Scientist: The target is heat shock protein HslJ from Marinimicrobium, possibly a single domain of it.

Target sequence: MRRTMRAFKTLALMALALSAVTACQSFRTAAEQQSGPSLSEFQGSWRVVALSGDELDSSSHAFVEFSEPPRLTGNGGCNRFFGVYQYDESGLRIDSSLGSTRMACAAPVMAQEARMFELLPQAIAVQLTGSDVLVLKDADGTELLRATRQP

Starting binder sequence: GPYPYYPPPYYKGDYFYFYFENSKTGKKYKVRIPKDDPKFDDYNSYFDNFYDYLPYEYYYEEVA

Colleague: All structures and binding outcomes here come from computer prediction, and none from laboratory measurement.

Scientist: The first step changes the binder's helix residue Asn44 to Asp. The starting binder has no reliable placement on the target, so its contacts are unknown. How does this affect the bound state?

Colleague: The modelled bound state is essentially unaltered. The added negative charge does not settle the placement, and the starting design remains the current lead.

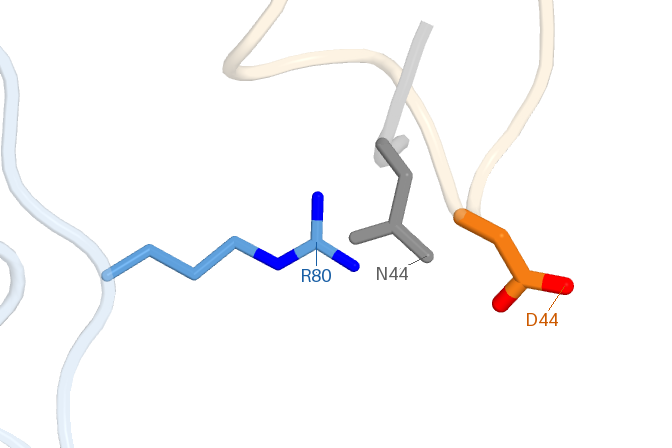
Asn44 to Asp near target Arg80, with the old side chain gray, the new one orange and target residues blue. Throughout, dashed lines are the polar contacts of just the one model drawn; a bond that most other predictions lack is treated as absent in the text.

Scientist: Next come Pro9 to Ala in a binder loop and Glu21 to Val in its second strand, both without known contacts. What do you predict for target engagement?

Colleague: Probably weaker engagement, so neither is kept. The placement stays uncertain, leaving no contacts to explain why.

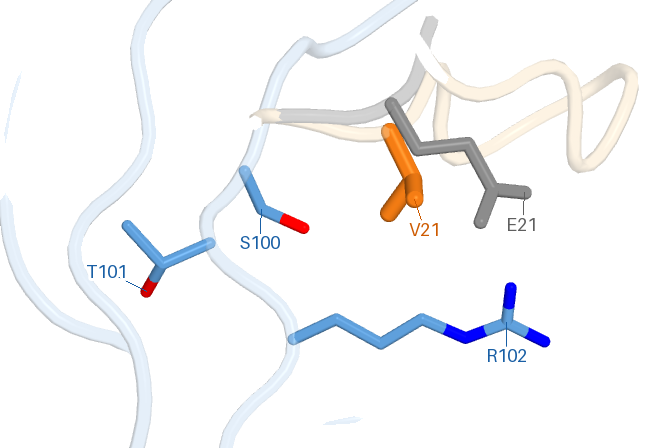
Glu21 to Val, with target Ser100, Thr101 and Arg102.

Scientist: Do Pro9 to Ile and, in the helix, Tyr51 to His do anything to binding? Again, neither old residue has an established partner.

Colleague: Yes, they are predicted to weaken it, and both are dropped. With the position on the target still unresolved, I cannot blame either one.

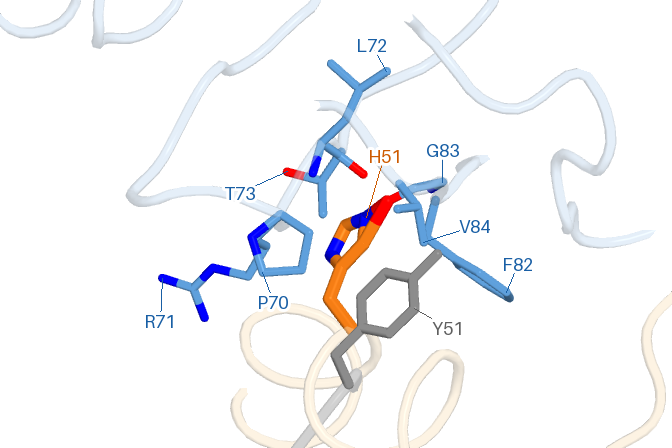
Tyr51 to His, with target Pro70, Arg71, Phe82, Val84 and neighbours.

Scientist: Summarise the consequence of Asn22 to Asp in the second strand, with Asp48 to Ala and Phe50 to Tyr in the helix. Their original contacts are also unknown.

Colleague: Reduced binding is predicted, with no dependable structure to interpret. We stay with the starting design.

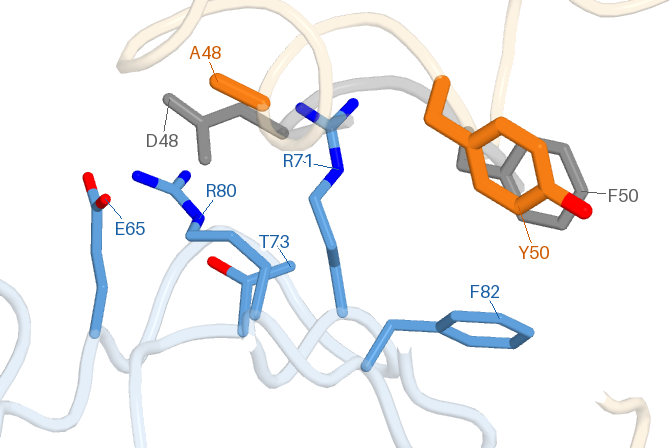
Asp48 to Ala and Phe50 to Tyr, with target Glu65, Arg71, Thr73, Arg80 and Phe82.

Scientist: Does affinity improve if Asn44 to Asp is paired with Phe20 to Val in the second strand, starting from that same unplaced binder?

Colleague: Yes, predicted affinity improves, and this becomes the current lead. A defined complex emerges, with Val20 against target Ser100 and Asp44 in a salt bridge with target Arg80. Since Asp44 alone made no difference, Val20 tips the balance, though it may need Asp44 alongside it. Perhaps the smaller side chain lets the strand approach the target's loop.

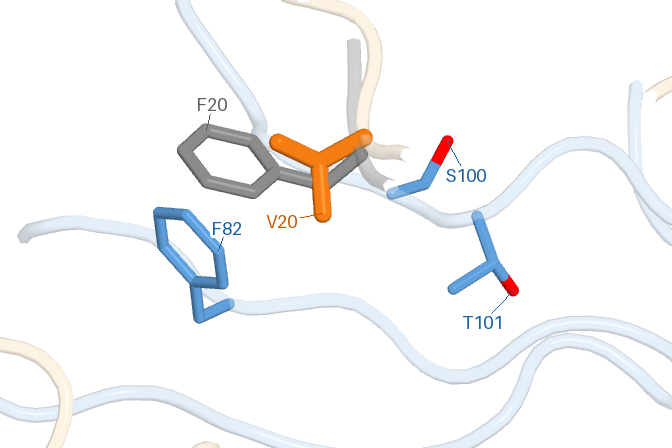
Phe20 to Val, with target Phe82, Ser100 and Thr101.

Scientist: What would you anticipate from Val20 to Phe together with Phe50 to Tyr? Val20 touches target Ser100, while Phe50 lies across target Arg71, Thr73, Phe82 and Gly83.

Colleague: A decline in predicted binding, so the current lead stands. The placement becomes unreliable again. That fits the idea that Phe20 is too bulky, but the new hydroxyl at position 50 could also contribute.

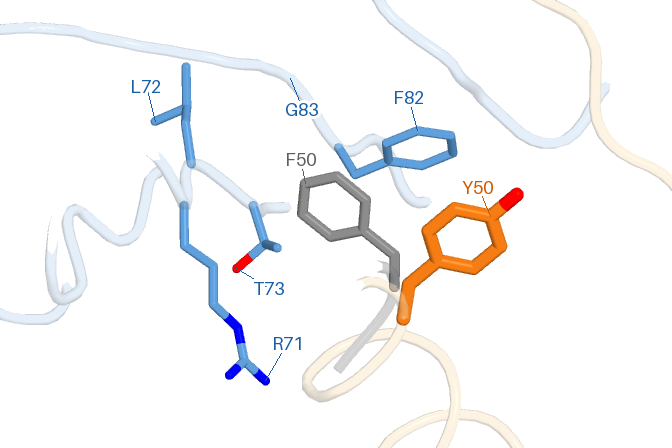
Phe50 to Tyr, with target Arg71, Leu72, Thr73, Phe82 and Gly83.

Scientist: Now Ser23 to Leu, in a binder loop. The serine hydrogen-bonds to the backbone of target Ser96 and Leu98, rests against Leu98, and shares a backbone-to-backbone hydrogen bond with it. What happens to the bound state?

Colleague: It is predicted to be stabilised, and Leu23 joins the current lead. The bond between backbones survives, and the leucine nestles against target Leu98, Ser100 and Phe117. Covering that largely hydrophobic patch probably outweighs losing the serine's hydrogen bonds and a contact between binder Phe47 and target Phe81.

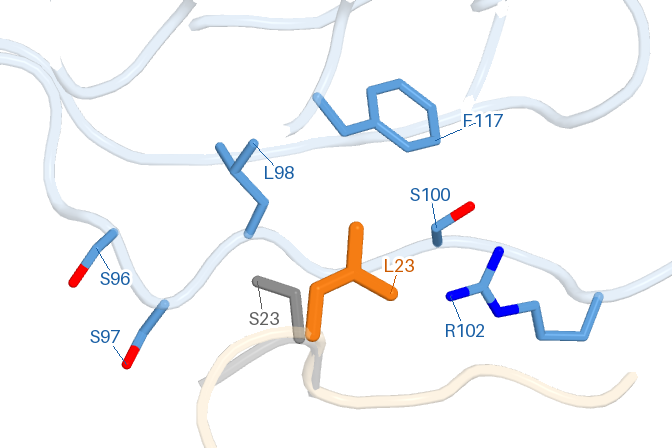
Ser23 to Leu, with target Ser96, Leu98, Ser100, Phe117 and neighbours.

Scientist: Consider Tyr19 to Met, Tyr46 to Trp and Asp48 to Met. Strand residue Tyr19 grazes target Ser100, Thr101 and Arg102. In the helix, Tyr46 leans on target Phe82, and Asp48 sits near the like-charged target Glu65. How does engagement respond?

Colleague: It is probably weaker, and none is kept. Both methionines only brush the target, and Trp46 finds no lasting partner. Binder Tyr51 picks up target Phe82, but Phe50 loses target Arg71, Thr73 and Gly83. The disturbed aromatic packing may cost more than relieving the charge repulsion gains, although the three effects cannot be separated.

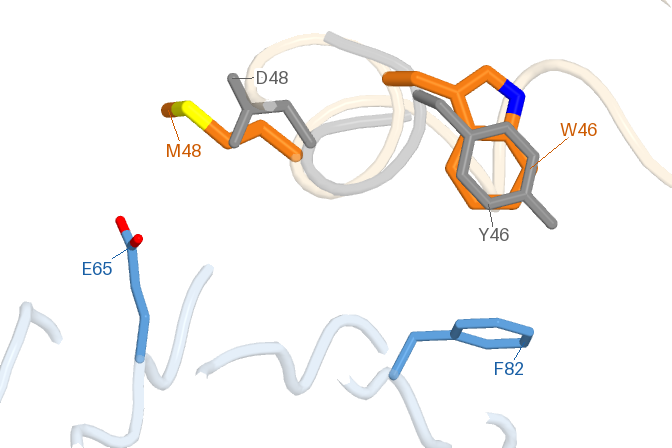
Asp48 to Met and Tyr46 to Trp, with target Glu65 and Phe82.

Scientist: Does Tyr51 to Ile alone do anything? The tyrosine contacts target Pro70, Arg71 and Val84.

Colleague: Yes, it weakens predicted binding, so Tyr51 stays. Isoleucine keeps Pro70 and Arg71 but misses Val84. Binder Asp48 gains a hydrogen bond involving backbone with target Arg71, while Phe50 loses target Arg71 and Thr73. In this setting, the shorter side chain seems to support the helix's packing less well.

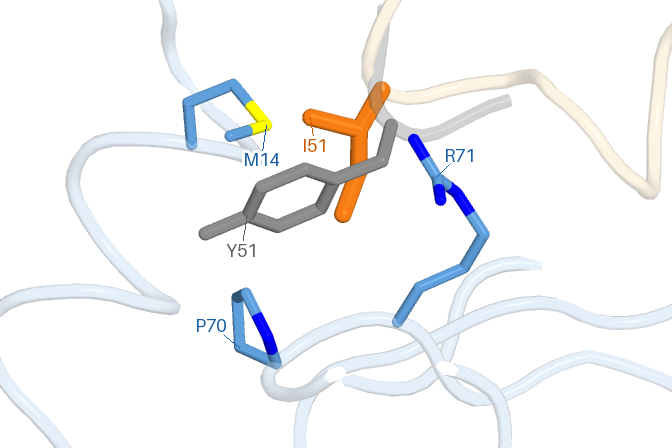
Tyr51 to Ile, with the old binder overlaid on the new pose and target Met14, Pro70 and Arg71.

Scientist: Summarise Phe18 to Tyr with Glu21 to Ile, both in the second strand. Phe18 skims target Thr101. Glu21 has a backbone hydrogen bond with target Ser100, and both lies against and forms a salt bridge with target Arg102.

Colleague: Greatly reduced binding is predicted, and the pair is discarded. Tyr18 has no stable contact, and Ile21 keeps the backbone bond and packing but cannot make the salt bridge. The binder shifts, gaining contacts with target Met110, Arg80 and Phe82, while its Tyr46 leaves Phe82 and its Phe50 leaves target Arg71 and Thr73. That rearrangement may be the cost, and either substitution could drive it.

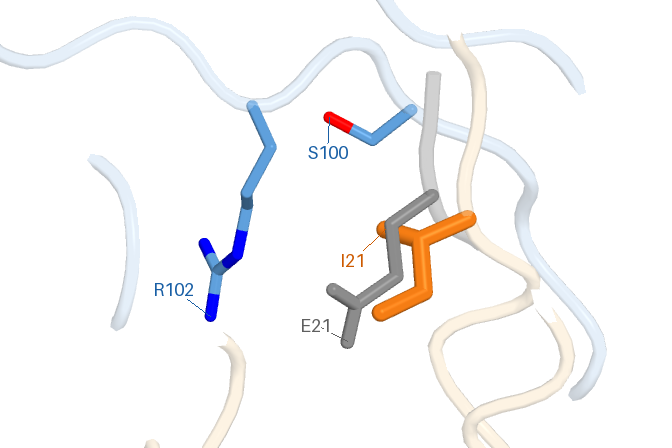
Glu21 to Ile, with the old binder overlaid on the new pose and target Ser100 and Arg102.

Scientist: Would Asp48 to Arg improve affinity, given the aspartate's proximity to the negative target Glu65?

Colleague: No, predicted affinity is steady, and the current lead is unchanged. Arg48 only lightly touches target Arg71 and forms no salt bridge with Glu65. The original repulsion apparently matters little.

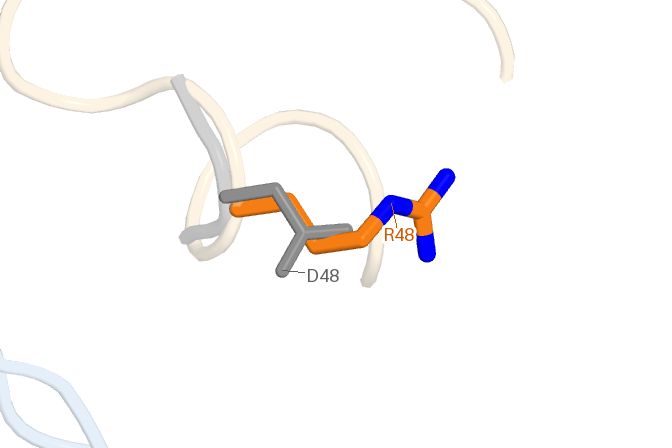
Asp48 to Arg, with no target residue near enough to be drawn.

Scientist: What would you anticipate from Glu21 to Val on its own? The glutamate still has its backbone bond to target Ser100 and its packing and salt bridge with target Arg102.

Colleague: A predicted decline, so Glu21 remains. Valine preserves the backbone bond and packing but gives up the salt bridge. Binder Val20 moves from target Ser100 to Phe82 and Gly99, and Asp48 pairs with target Arg80. Meanwhile, Tyr46 loses target Phe82 and Phe50 loses target Arg71. Here the lost charge pair seems to come with a less favourable seating of the helix.

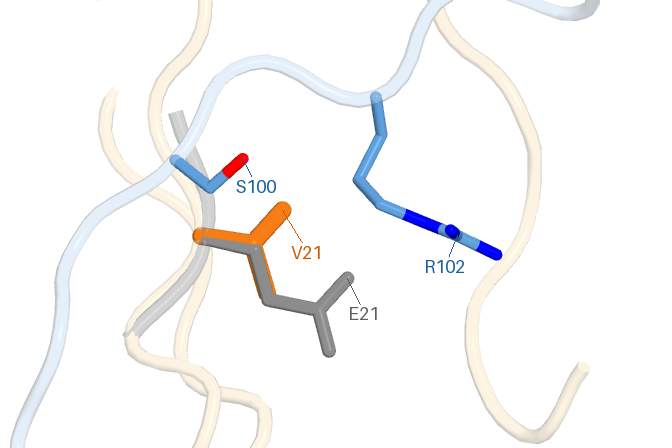
Glu21 to Val, with target Ser100 and Arg102.

Scientist: How does the bound state respond to Tyr17 to Ile with Asp48 to Arg? Tyr17, in the second strand, has no persistent target contact, and Asp48 is still near target Glu65.

Colleague: It is stabilised in the prediction, and both enter the current lead. Ile17 also has no regular partner, and Arg48 just grazes target Arg71 and Thr73. Arg48 alone was neutral, which points to Ile17 or the combination. The contacts don't explain the gain, though isoleucine's preference for strands might help the binder's fold.

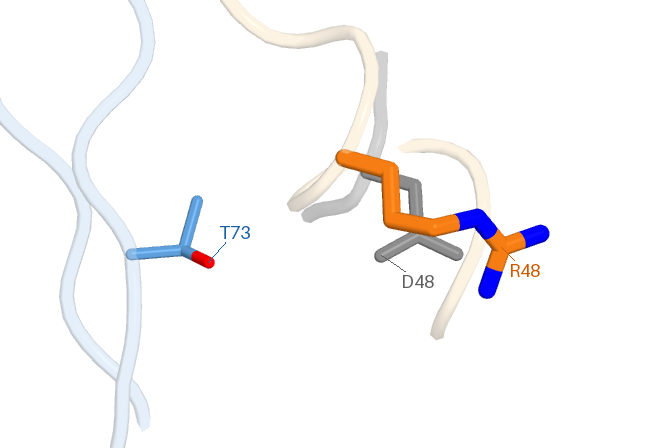
Asp48 to Arg, with target Thr73.

Scientist: Predict engagement for Tyr19 to Trp with Leu23 to Phe. Tyr19 lightly touches target Ser100, Thr101 and Arg102. Leu23 sits against target Leu98, Ser100 and Phe117, with a backbone bond to Leu98.

Colleague: Probably far weaker engagement, so neither is carried forward. Trp19 merely brushes Thr101 and Arg102. Phe23 retains the backbone bond and Phe117 but loses the packing with Leu98 and Ser100. New contacts from binder Pro8 to target Met103 and binder Tyr43 to target Arg80 don't compensate. A rigid ring may fit this patch less well than leucine, though Trp19 could share the blame.

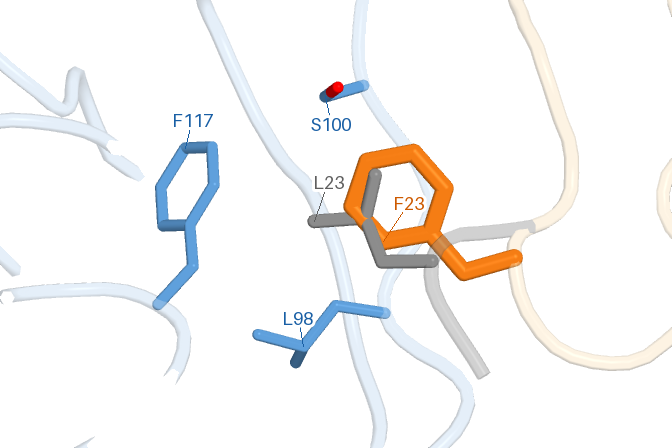
Leu23 to Phe, with target Leu98, Ser100 and Phe117.

Scientist: Does Glu21 to Val do anything with Ile17 and Arg48 in place? Glu21 has the same contacts with target Ser100 and Arg102 as before.

Colleague: Yes, this time it strengthens predicted binding, and Val21 enters the current lead. The salt bridge goes again, while the backbone bond and packing remain. Binder Tyr5 now reaches target Arg102, and elsewhere only Phe50's contact with target Thr73 is lost. The salt bridge thus looks dispensable when the helix largely holds its place, perhaps because Asp48 is no longer there to be drawn toward target Arg80.

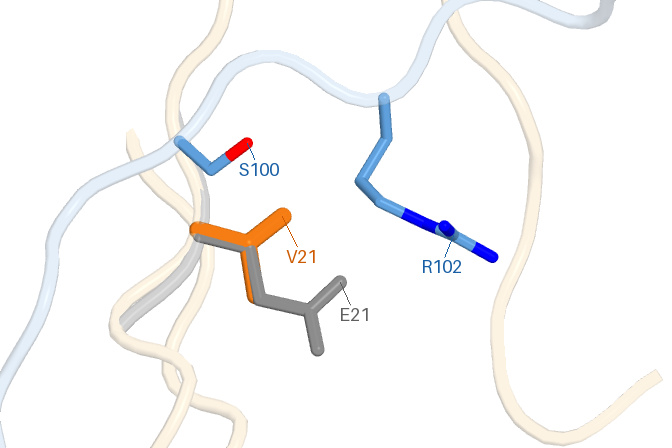
Glu21 to Val in the binder carrying Ile17 and Arg48, with target Ser100 and Arg102.

Scientist: Summarise Tyr51 to Ile combined with Tyr58 to Glu and Ala64 to Pro. Tyr51 now touches target Pro70 and Val84, while the other two lie in the binder's tail without sustained target contact.

Colleague: Enhanced binding is predicted, and all three are kept. Ile51 touches only Pro70, and Glu58 and Pro64 make no lasting contact, so the contacts don't account for the gain. Ile51 alone was unfavourable in an earlier lead, and no single substitution can take the credit here.

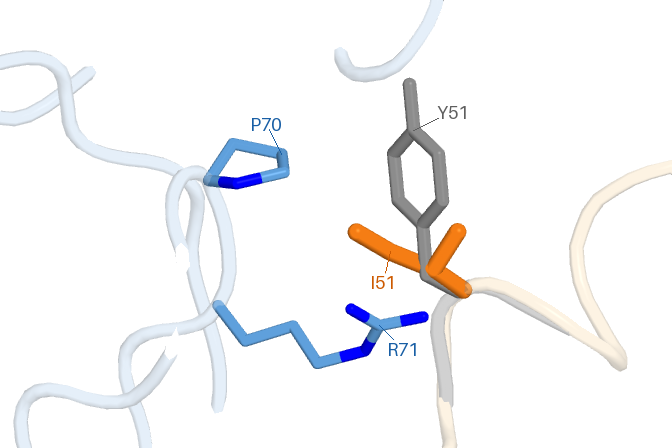
Tyr51 to Ile, with the old binder overlaid on the new pose and target Pro70 and Arg71.

Scientist: Which design is best overall?

Colleague: That last one. Its predicted binding is far better than the start's, and its interface is modelled with confidence.

Final binder sequence: GPYPYYPPPYYKGDYFIFYVVNLKTGKKYKVRIPKDDPKFDDYDSYFRNFIDYLPYEEYYEEVP

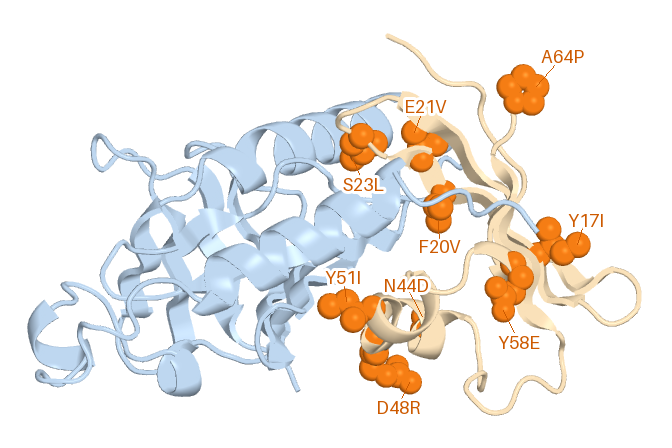
The whole final complex, with the target pale blue, the binder pale orange and side chains that differ from the start as orange spheres.

Scientist: So what does this target want from a binder?

Colleague: The predictions favour backbone pairing along the target loop from Leu98 to Arg102. Binder Leu23 bonds to Leu98, Val21 to Ser100, and Tyr6 to Arg102. They favour a small side chain such as valine at binder position 20, and leucine at 23 to reach target Phe117. Binder Tyr3, Tyr5 and Tyr6 gather around target Arg102, with Tyr5 extending to target Met103, Ala104 and Met110. Binder Asn22 adds a hydrogen bond to target Ser97.

On the target's strands, they favour a helix bearing aromatic rings. Binder Tyr43, Tyr46, Phe47 and Phe50 cover the surface around target Arg80 and Phe82, and Ile51 meets target Pro70. Acidic side chains flank them, with binder Asp44 pairing with target Arg80 and Asp52 with target Arg71.

The predictions argue for avoiding phenylalanine at binder positions 20 and 23, and for caution over changes that unseat Tyr46 or Phe50, although much of that evidence comes from combined substitutions. Positions 21 and 51 appear to depend on the rest of the binder, so their side chains need reassessing whenever it changes.